Designing a nanobody against a P-II family nitrogen regulator

A lone lysine carries the only positive charge in a helical patch of acidic, polar and hydrophobic residues on the target, a P-II family nitrogen regulator from Planctomycetales. The binder is a nanobody, a single antibody domain with three recognition loops, CDR1 to CDR3. Every structure and outcome here is a model's prediction, and none comes from an experiment.

Target sequence: MSDSSERFTLFVIILNQPDLLDDVLTGFLDIGVQGATVLESRGMGQIIRQEMPIFAGLAGMFGENTGSRMIFSVMPEGLAESVFKLVDEVAQQVNSPGAAVCFTLPVDQFRLPKR

Starting nanobody: QVQLVESGGGLVQAGDSLRLSCAASGRPIILRSMAWFRQAPGKEREFVAAIIWIVDKTYYADSVRGRFTISKDNAKNTVNLRMNSLKSEDTAIYYCAAVGRKLGFDIYDRDDYEYWGQGTQVTVSS

The two are predicted to dock like this:
Amino acid sequence: MSDSSERFTLFVIILNQPDLLDDVLTGFLDIGVQGATVLESRGMGQIIRQEMPIFAGLAGMFGENTGSRMIFSVMPEGLAESVFKLVDEVAQQVNSPGAAVCFTLPVDQFRLPKR
Amino acid sequence: QVQLVESGGGLVQAGDSLRLSCAASGRPIILRSMAWFRQAPGKEREFVAAIIWIVDKTYYADSVRGRFTISKDNAKNTVNLRMNSLKSEDTAIYYCAAVGRKLGFDIYDRDDYEYWGQGTQVTVSS
């Protein structure tokens, strides 16, 4: 009876402005998100600019190819709204459409290995 | 580059209430926490109250718990300190403090705060 499961979600954030990473991670600490994994990544637009020479001259006018970051975190479902709010606030700092994209997926089971 | 401006200090009588405000300005600010500290003559600057910006969680020194209330206004990057039931021992210069992008952070430790205002005097007469 006391084994009611805490529901978990996989929260995914794709940061197209990698310099926002520290802002997201400090927000996670404040919200109580206990951990996250960060991958370096490239979006389709970044790959197109790098692989098609005719766009290379134009890409120099838009700045450097800094890449993206993909952030994964399994967290209690109840934290998700706070994290959506965090991403909104962080993304507003750069005033750039598409600075971040995020979504959640349900998690059937979440287990941590024993120490 | 971040500037904190306090307002609302003054002379009041014991038992009165007073409201302090602190506005943060400068180019885009991502605040983690804002806090109030105070310094009475001959004493060290001591923690009064703080708020964690994203979750609205509040912290209070034992000496002010139940009498003081900290709150924030997201739209204006402003925190307020409502001080009720003031006592003569609340007489001090009240400083606003803030911290931004800092991972290691003790909410109670004045040395962990990066930005400070000039202070506003609160004097409570008997």

Residues are numbered sequentially along each chain, without an antibody numbering scheme. Every edit is to the binder, and each mutant is built from and compared with the reference, the best design so far.

Judge the V55R mutant, altered in CDR2: does binding to the target drop?

Prediction: Yes, it drops. A small hydrophobic side chain becomes long and positively charged, but neither the starting design nor the mutant is placed reliably on the target, so contacts cannot explain the loss. The starting design remains the reference.

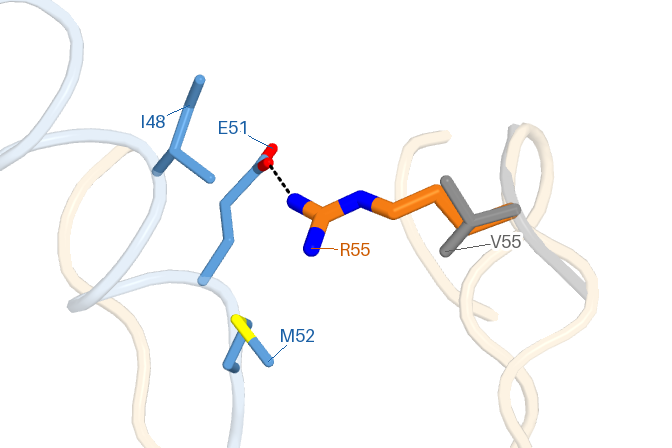
V55R near target I48, E51 and M52, with the old binder laid onto the new pose, the old side chain gray, the new one orange and target residues blue. Dashes in these pictures mark polar contacts in a single prediction; a bond that most other predictions lack is treated as absent in the text.

Suppose R101N and G104E are both present in CDR3. Does the nanobody become a poorer binder?

Prediction: No, a better one. The nanobody now settles into a defined position, with its N101 hydrogen bonding to target D23, while its E104 finds no consistent partner. An asparagine amide is a suitable donor for an aspartate, but the edits arrive together and neither can take sole credit. This mutant becomes the reference.

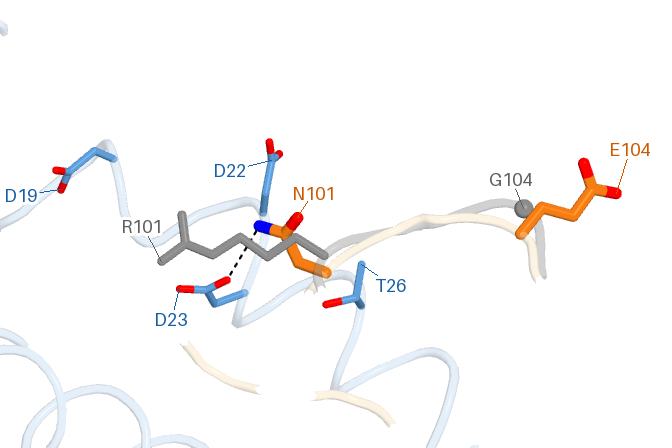
R101N and G104E with target D19, D22, D23 and T26.

What do P28Y and R32K, both in CDR1, do to the interaction with the target?

Prediction: They loosen it greatly. In the reference, binder P28 only grazes target Q93, whereas binder R32 lies against target T26 and D30 and forms a salt bridge with D30. The mutant has no dependable placement. Lysine keeps the charge but lacks arginine's broad, flat hydrogen-bonding group, and replacing proline frees the backbone. Either could matter, and neither edit is kept.

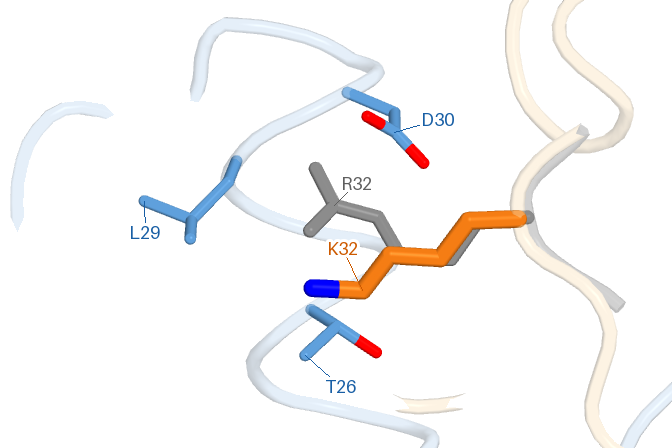
R32K laid onto the earlier pose, with target T26, L29 and D30.

With I30V in CDR1, does the binder hold the target more firmly?

Prediction: No, about as firmly as before. Binder I30 rests against target E89, V90 and Q93. Valine, one carbon smaller, keeps the last two and loses E89, which suggests that this particular contact contributes little. The reference retains isoleucine.

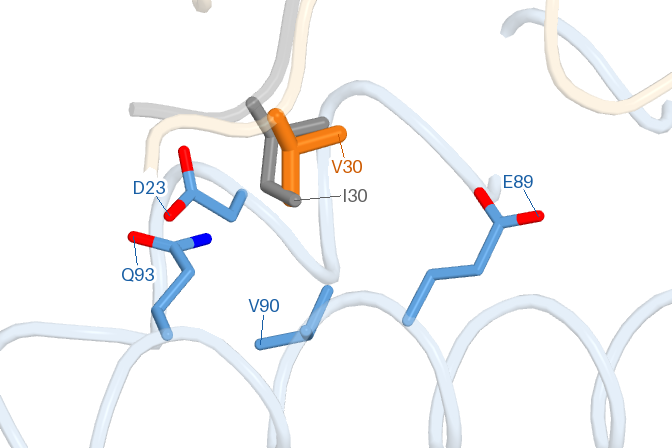
I30V with target D23, E89, V90 and Q93.

Judge the V55W mutant in CDR2: does binding drop?

Prediction: Yes, it drops sharply. Binder V55 makes a hydrophobic contact with target I31, and with tryptophan the nanobody no longer docks convincingly. Tryptophan is hydrophobic too, so the likely trouble is fitting its large double ring where a compact side chain sits. Valine stays.

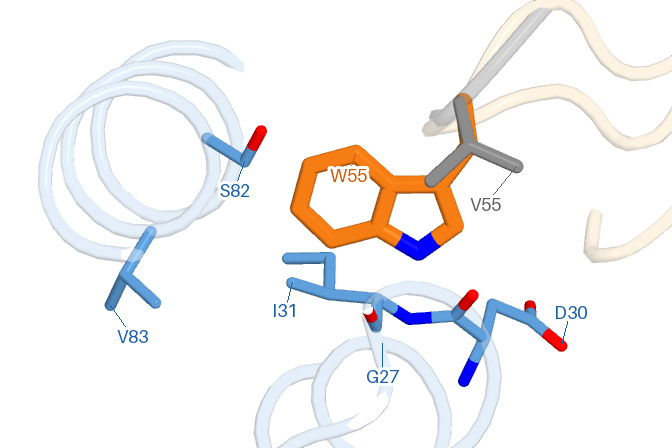
V55W laid onto the earlier pose, with target G27, D30, I31, S82 and V83.

Suppose CDR1 carries R27I. Is the nanobody a poorer binder?

Prediction: Yes, a poorer one. Binder R27 has no lasting contact with the target, yet the mutant's placement becomes uncertain. The contacts do not explain this, although losing a positive charge near an acidic target, or altering the loop's shape, might. The edit is dropped.

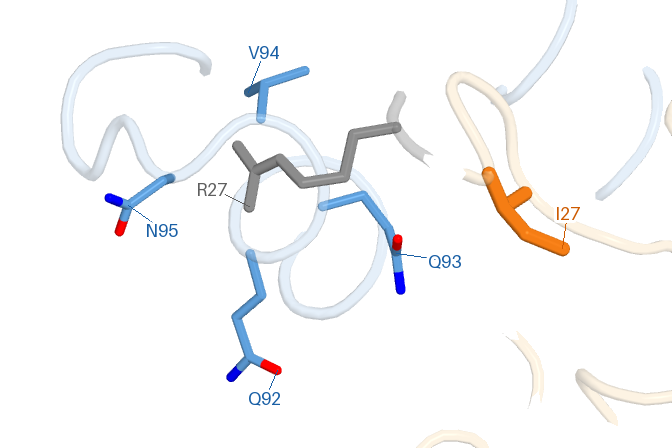
R27I laid onto the earlier pose, with target Q92, Q93, V94 and N95.

What does N101G in CDR3 do to the interaction?

Prediction: It loosens it. Binder N101 hydrogen bonds to target D23, while glycine, having no side chain, only brushes target D22, D23 and T26. The missing bond is a plausible cause, and a floppier loop may add to the cost. Asparagine is retained.

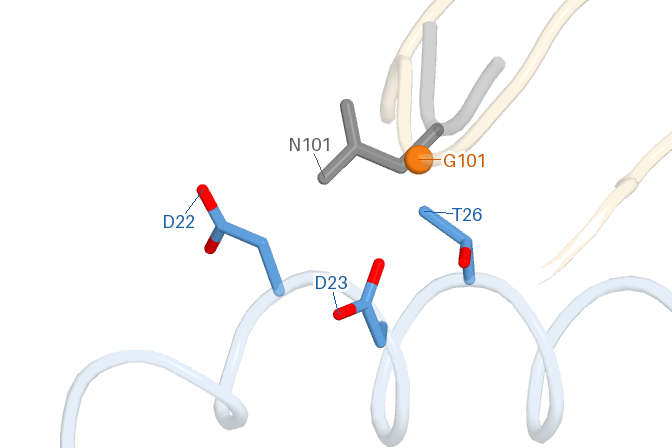
N101G with target D22, D23 and T26.

With N101R and L103F together in CDR3, does the binder hold on more firmly?

Prediction: No, about as firmly as before. At binder position 101, arginine trades the hydrogen bond to target D23 for packing and a salt bridge with the same residue. At binder position 103, leucine just reaches target L29, whereas phenylalanine lies against target D22, L25 and T26. The added contact brings no net gain. Both edits may be neutral, or one may offset the other, and the reference is unchanged.

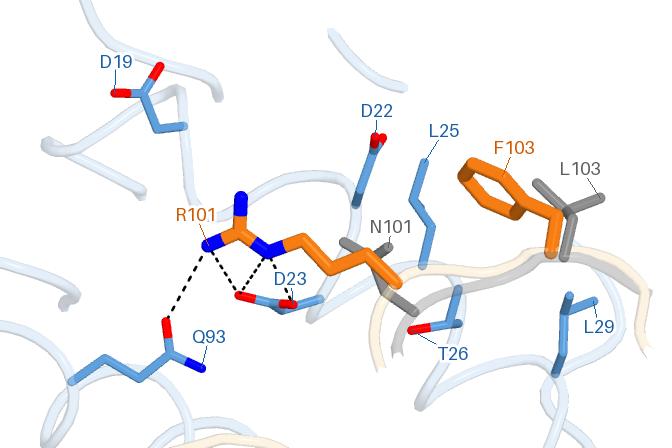
N101R and L103F with target D19, D22, D23, L25, T26, L29 and Q93.

Judge the I30Y mutant in CDR1: does binding drop?

Prediction: No, it climbs. Where isoleucine meets target E89, V90 and Q93, tyrosine meets target D23, L86, V90 and Q93, and binder N101 gains a contact with target D22. The longer aromatic side chain touches both helices of the site, which neither isoleucine nor valine does, and that reach probably accounts for the gain. I30Y joins the reference.

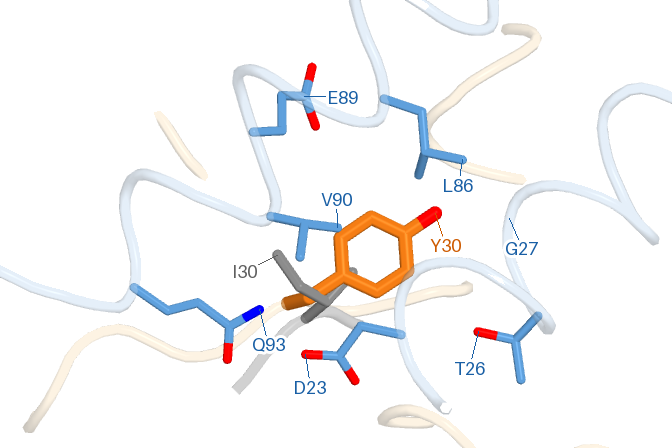
I30Y with target D23, T26, G27, L86, E89, V90 and Q93.

Suppose P28N is present in CDR1. Does the nanobody become a poorer binder?

Prediction: No, it is about as good as before. Binder P28 skims target Q92 and Q93, and asparagine skims target Q93 and V94. Proline thus seems dispensable here, which casts some suspicion on R32K in the earlier pair without clearing the bulkier P28Y. The reference keeps proline.

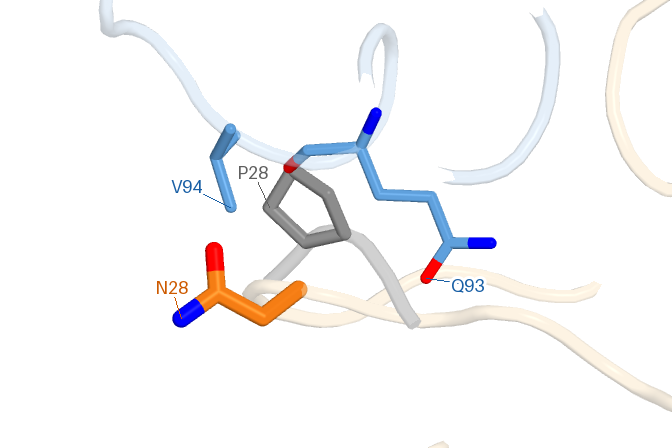
P28N with target Q93 and V94, the old binder laid onto the new pose.

What does I29D in CDR1 do to the interaction?

Prediction: It loosens it severely. Binder I29 has only a glancing contact with target Q93, too little to explain why the mutant loses a reliable position. The isoleucine may support the loop from within, or the new negative charge may be unwelcome near the acidic site. The edit is discarded.

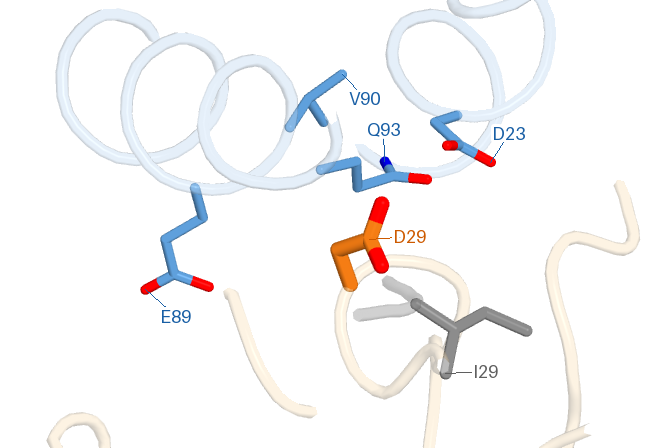
I29D laid onto the earlier pose, with target D23, E89, V90 and Q93.

With R32T in CDR1, does the binder grip the target more firmly?

Prediction: No, far less firmly. Binder R32 lies across target T26 and pairs its charge with target D30, and the mutant has no trustworthy placement. Threonine is short and neutral, so it cannot make that salt bridge and probably gives up the packing as well. Arginine stays.

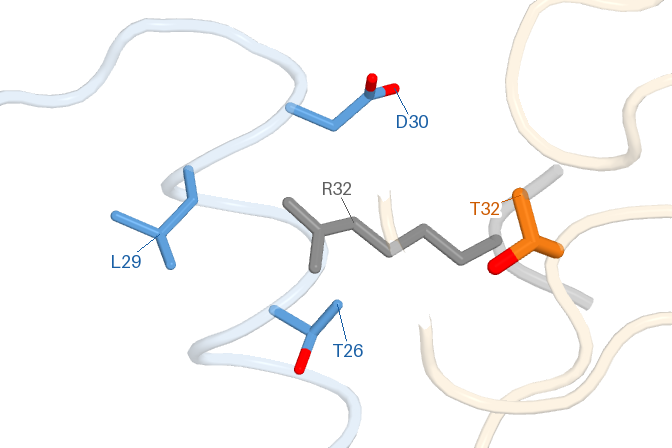
R32T with target T26, L29 and D30.

Judge the I54V mutant in CDR2: does binding drop?

Prediction: Yes, it drops. Binder I54 nestles against target I31, L86 and K85, the site's lone lysine. Valine keeps the first two but falls short of the lysine. The same one-carbon trim that is tolerated at binder position 30 appears to remove useful packing here, and it is not carried forward.

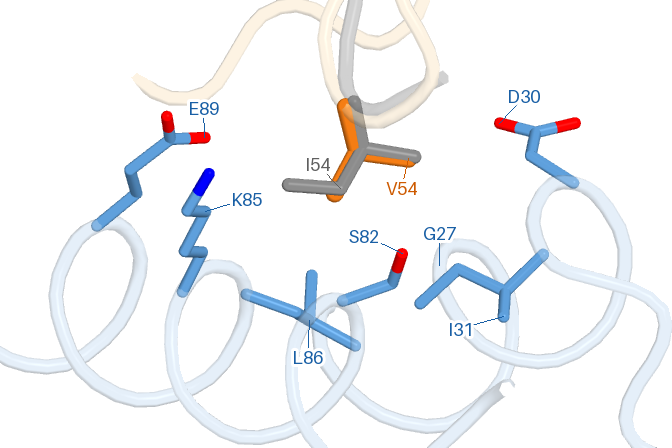
I54V with target G27, D30, I31, S82, K85, L86 and E89.

Suppose CDR3 carries N101D. Is the nanobody a poorer binder?

Prediction: Yes, a much poorer one. Binder N101 sits against target D22 and D23 and hydrogen bonds to the latter. Aspartate has nearly the same shape, but it replaces the donor group with a negative charge close to both acids. Repulsion would explain why this costs more than glycine does. The reference keeps asparagine.

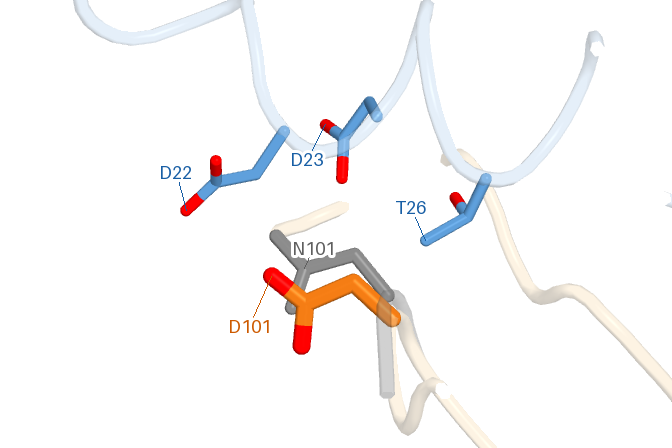
N101D with target D22, D23 and T26.

What does R32N in CDR1 do to the interaction?

Prediction: It loosens it greatly. Arginine's packing against target T26 and salt bridge to target D30 give way to an unsettled placement. A polar amide is apparently no substitute. Together with R32T, this suggests a need for length and positive charge, perhaps for arginine itself, though lysine appears only alongside P28Y. The reference stands.

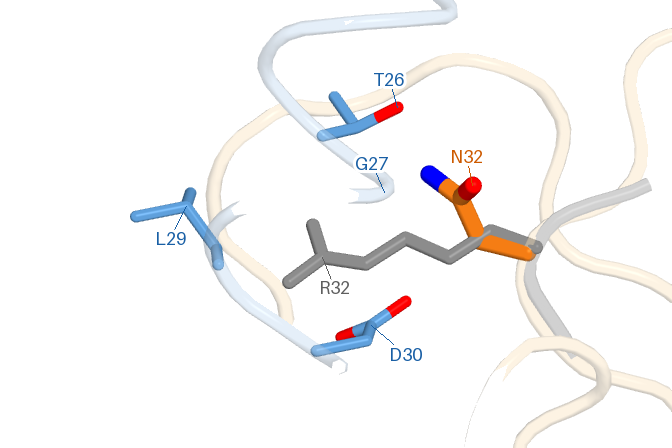
R32N laid onto the earlier pose, with target T26, G27, L29 and D30.

With L103Y in CDR3, does the binder hold the target more firmly?

Prediction: Yes, far more firmly. In the current reference, binder L103 rests on target T26 alone. Tyrosine covers target D22, L25 and T26 and adds a hydrogen bond to D22. Phenylalanine reaches the same residues without that bond, so the hydroxyl may be the difference, but that mutant also carries N101R and lacks I30Y, which clouds the comparison. L103Y is kept.

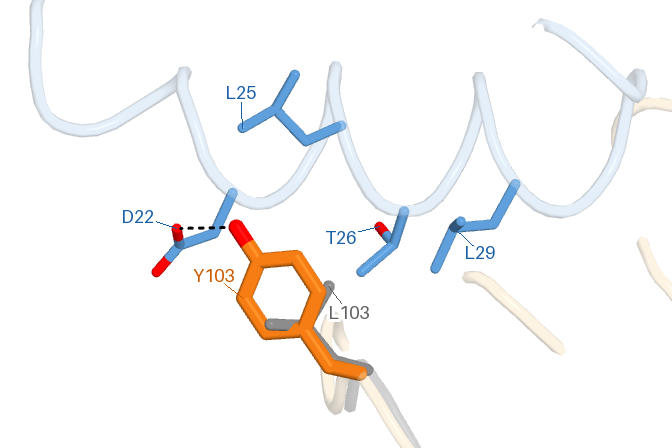
L103Y with target D22, L25, T26 and L29.

The best design overall carries I30Y, R101N, L103Y and G104E. It is predicted to bind far better than the starting nanobody, and its interface is modelled with confidence.

Final nanobody: QVQLVESGGGLVQAGDSLRLSCAASGRPIYLRSMAWFRQAPGKEREFVAAIIWIVDKTYYADSVRGRFTISKDNAKNTVNLRMNSLKSEDTAIYYCAAVGNKYEFDIYDRDDYEYWGQGTQVTVSS

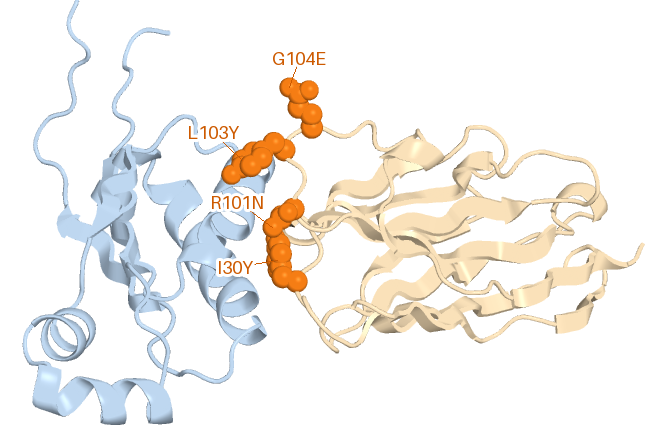
The whole final complex, with the target pale blue, the binder pale orange and the side chains that differ from the start as orange spheres.

What does this target want from a binder?

Along the helix bearing target D22, D23 and D30, the predictions favor partners for those acids: tyrosine at binder position 103 to pack and hydrogen bond, a donor such as asparagine at 101, and arginine at 32 for the salt bridge. Across the two helices they favor close packing, with tyrosine at binder position 30, isoleucine at 54 and a compact valine beside it at 55. In the final model, binder I52 also rests on target D30, and binder W53 and framework K76 hydrogen bond to target E89 and Q92 respectively, though no mutant tests these. Binder K72 lies near target K85, a possible repulsion that is likewise untested.

The predictions argue against aspartate at binder positions 29 and 101, short neutral side chains at 32, trimming at 54 or 101, and large side chains at 55. They also favor keeping binder R27 and I29, which seem to matter despite having little or no contact with the target.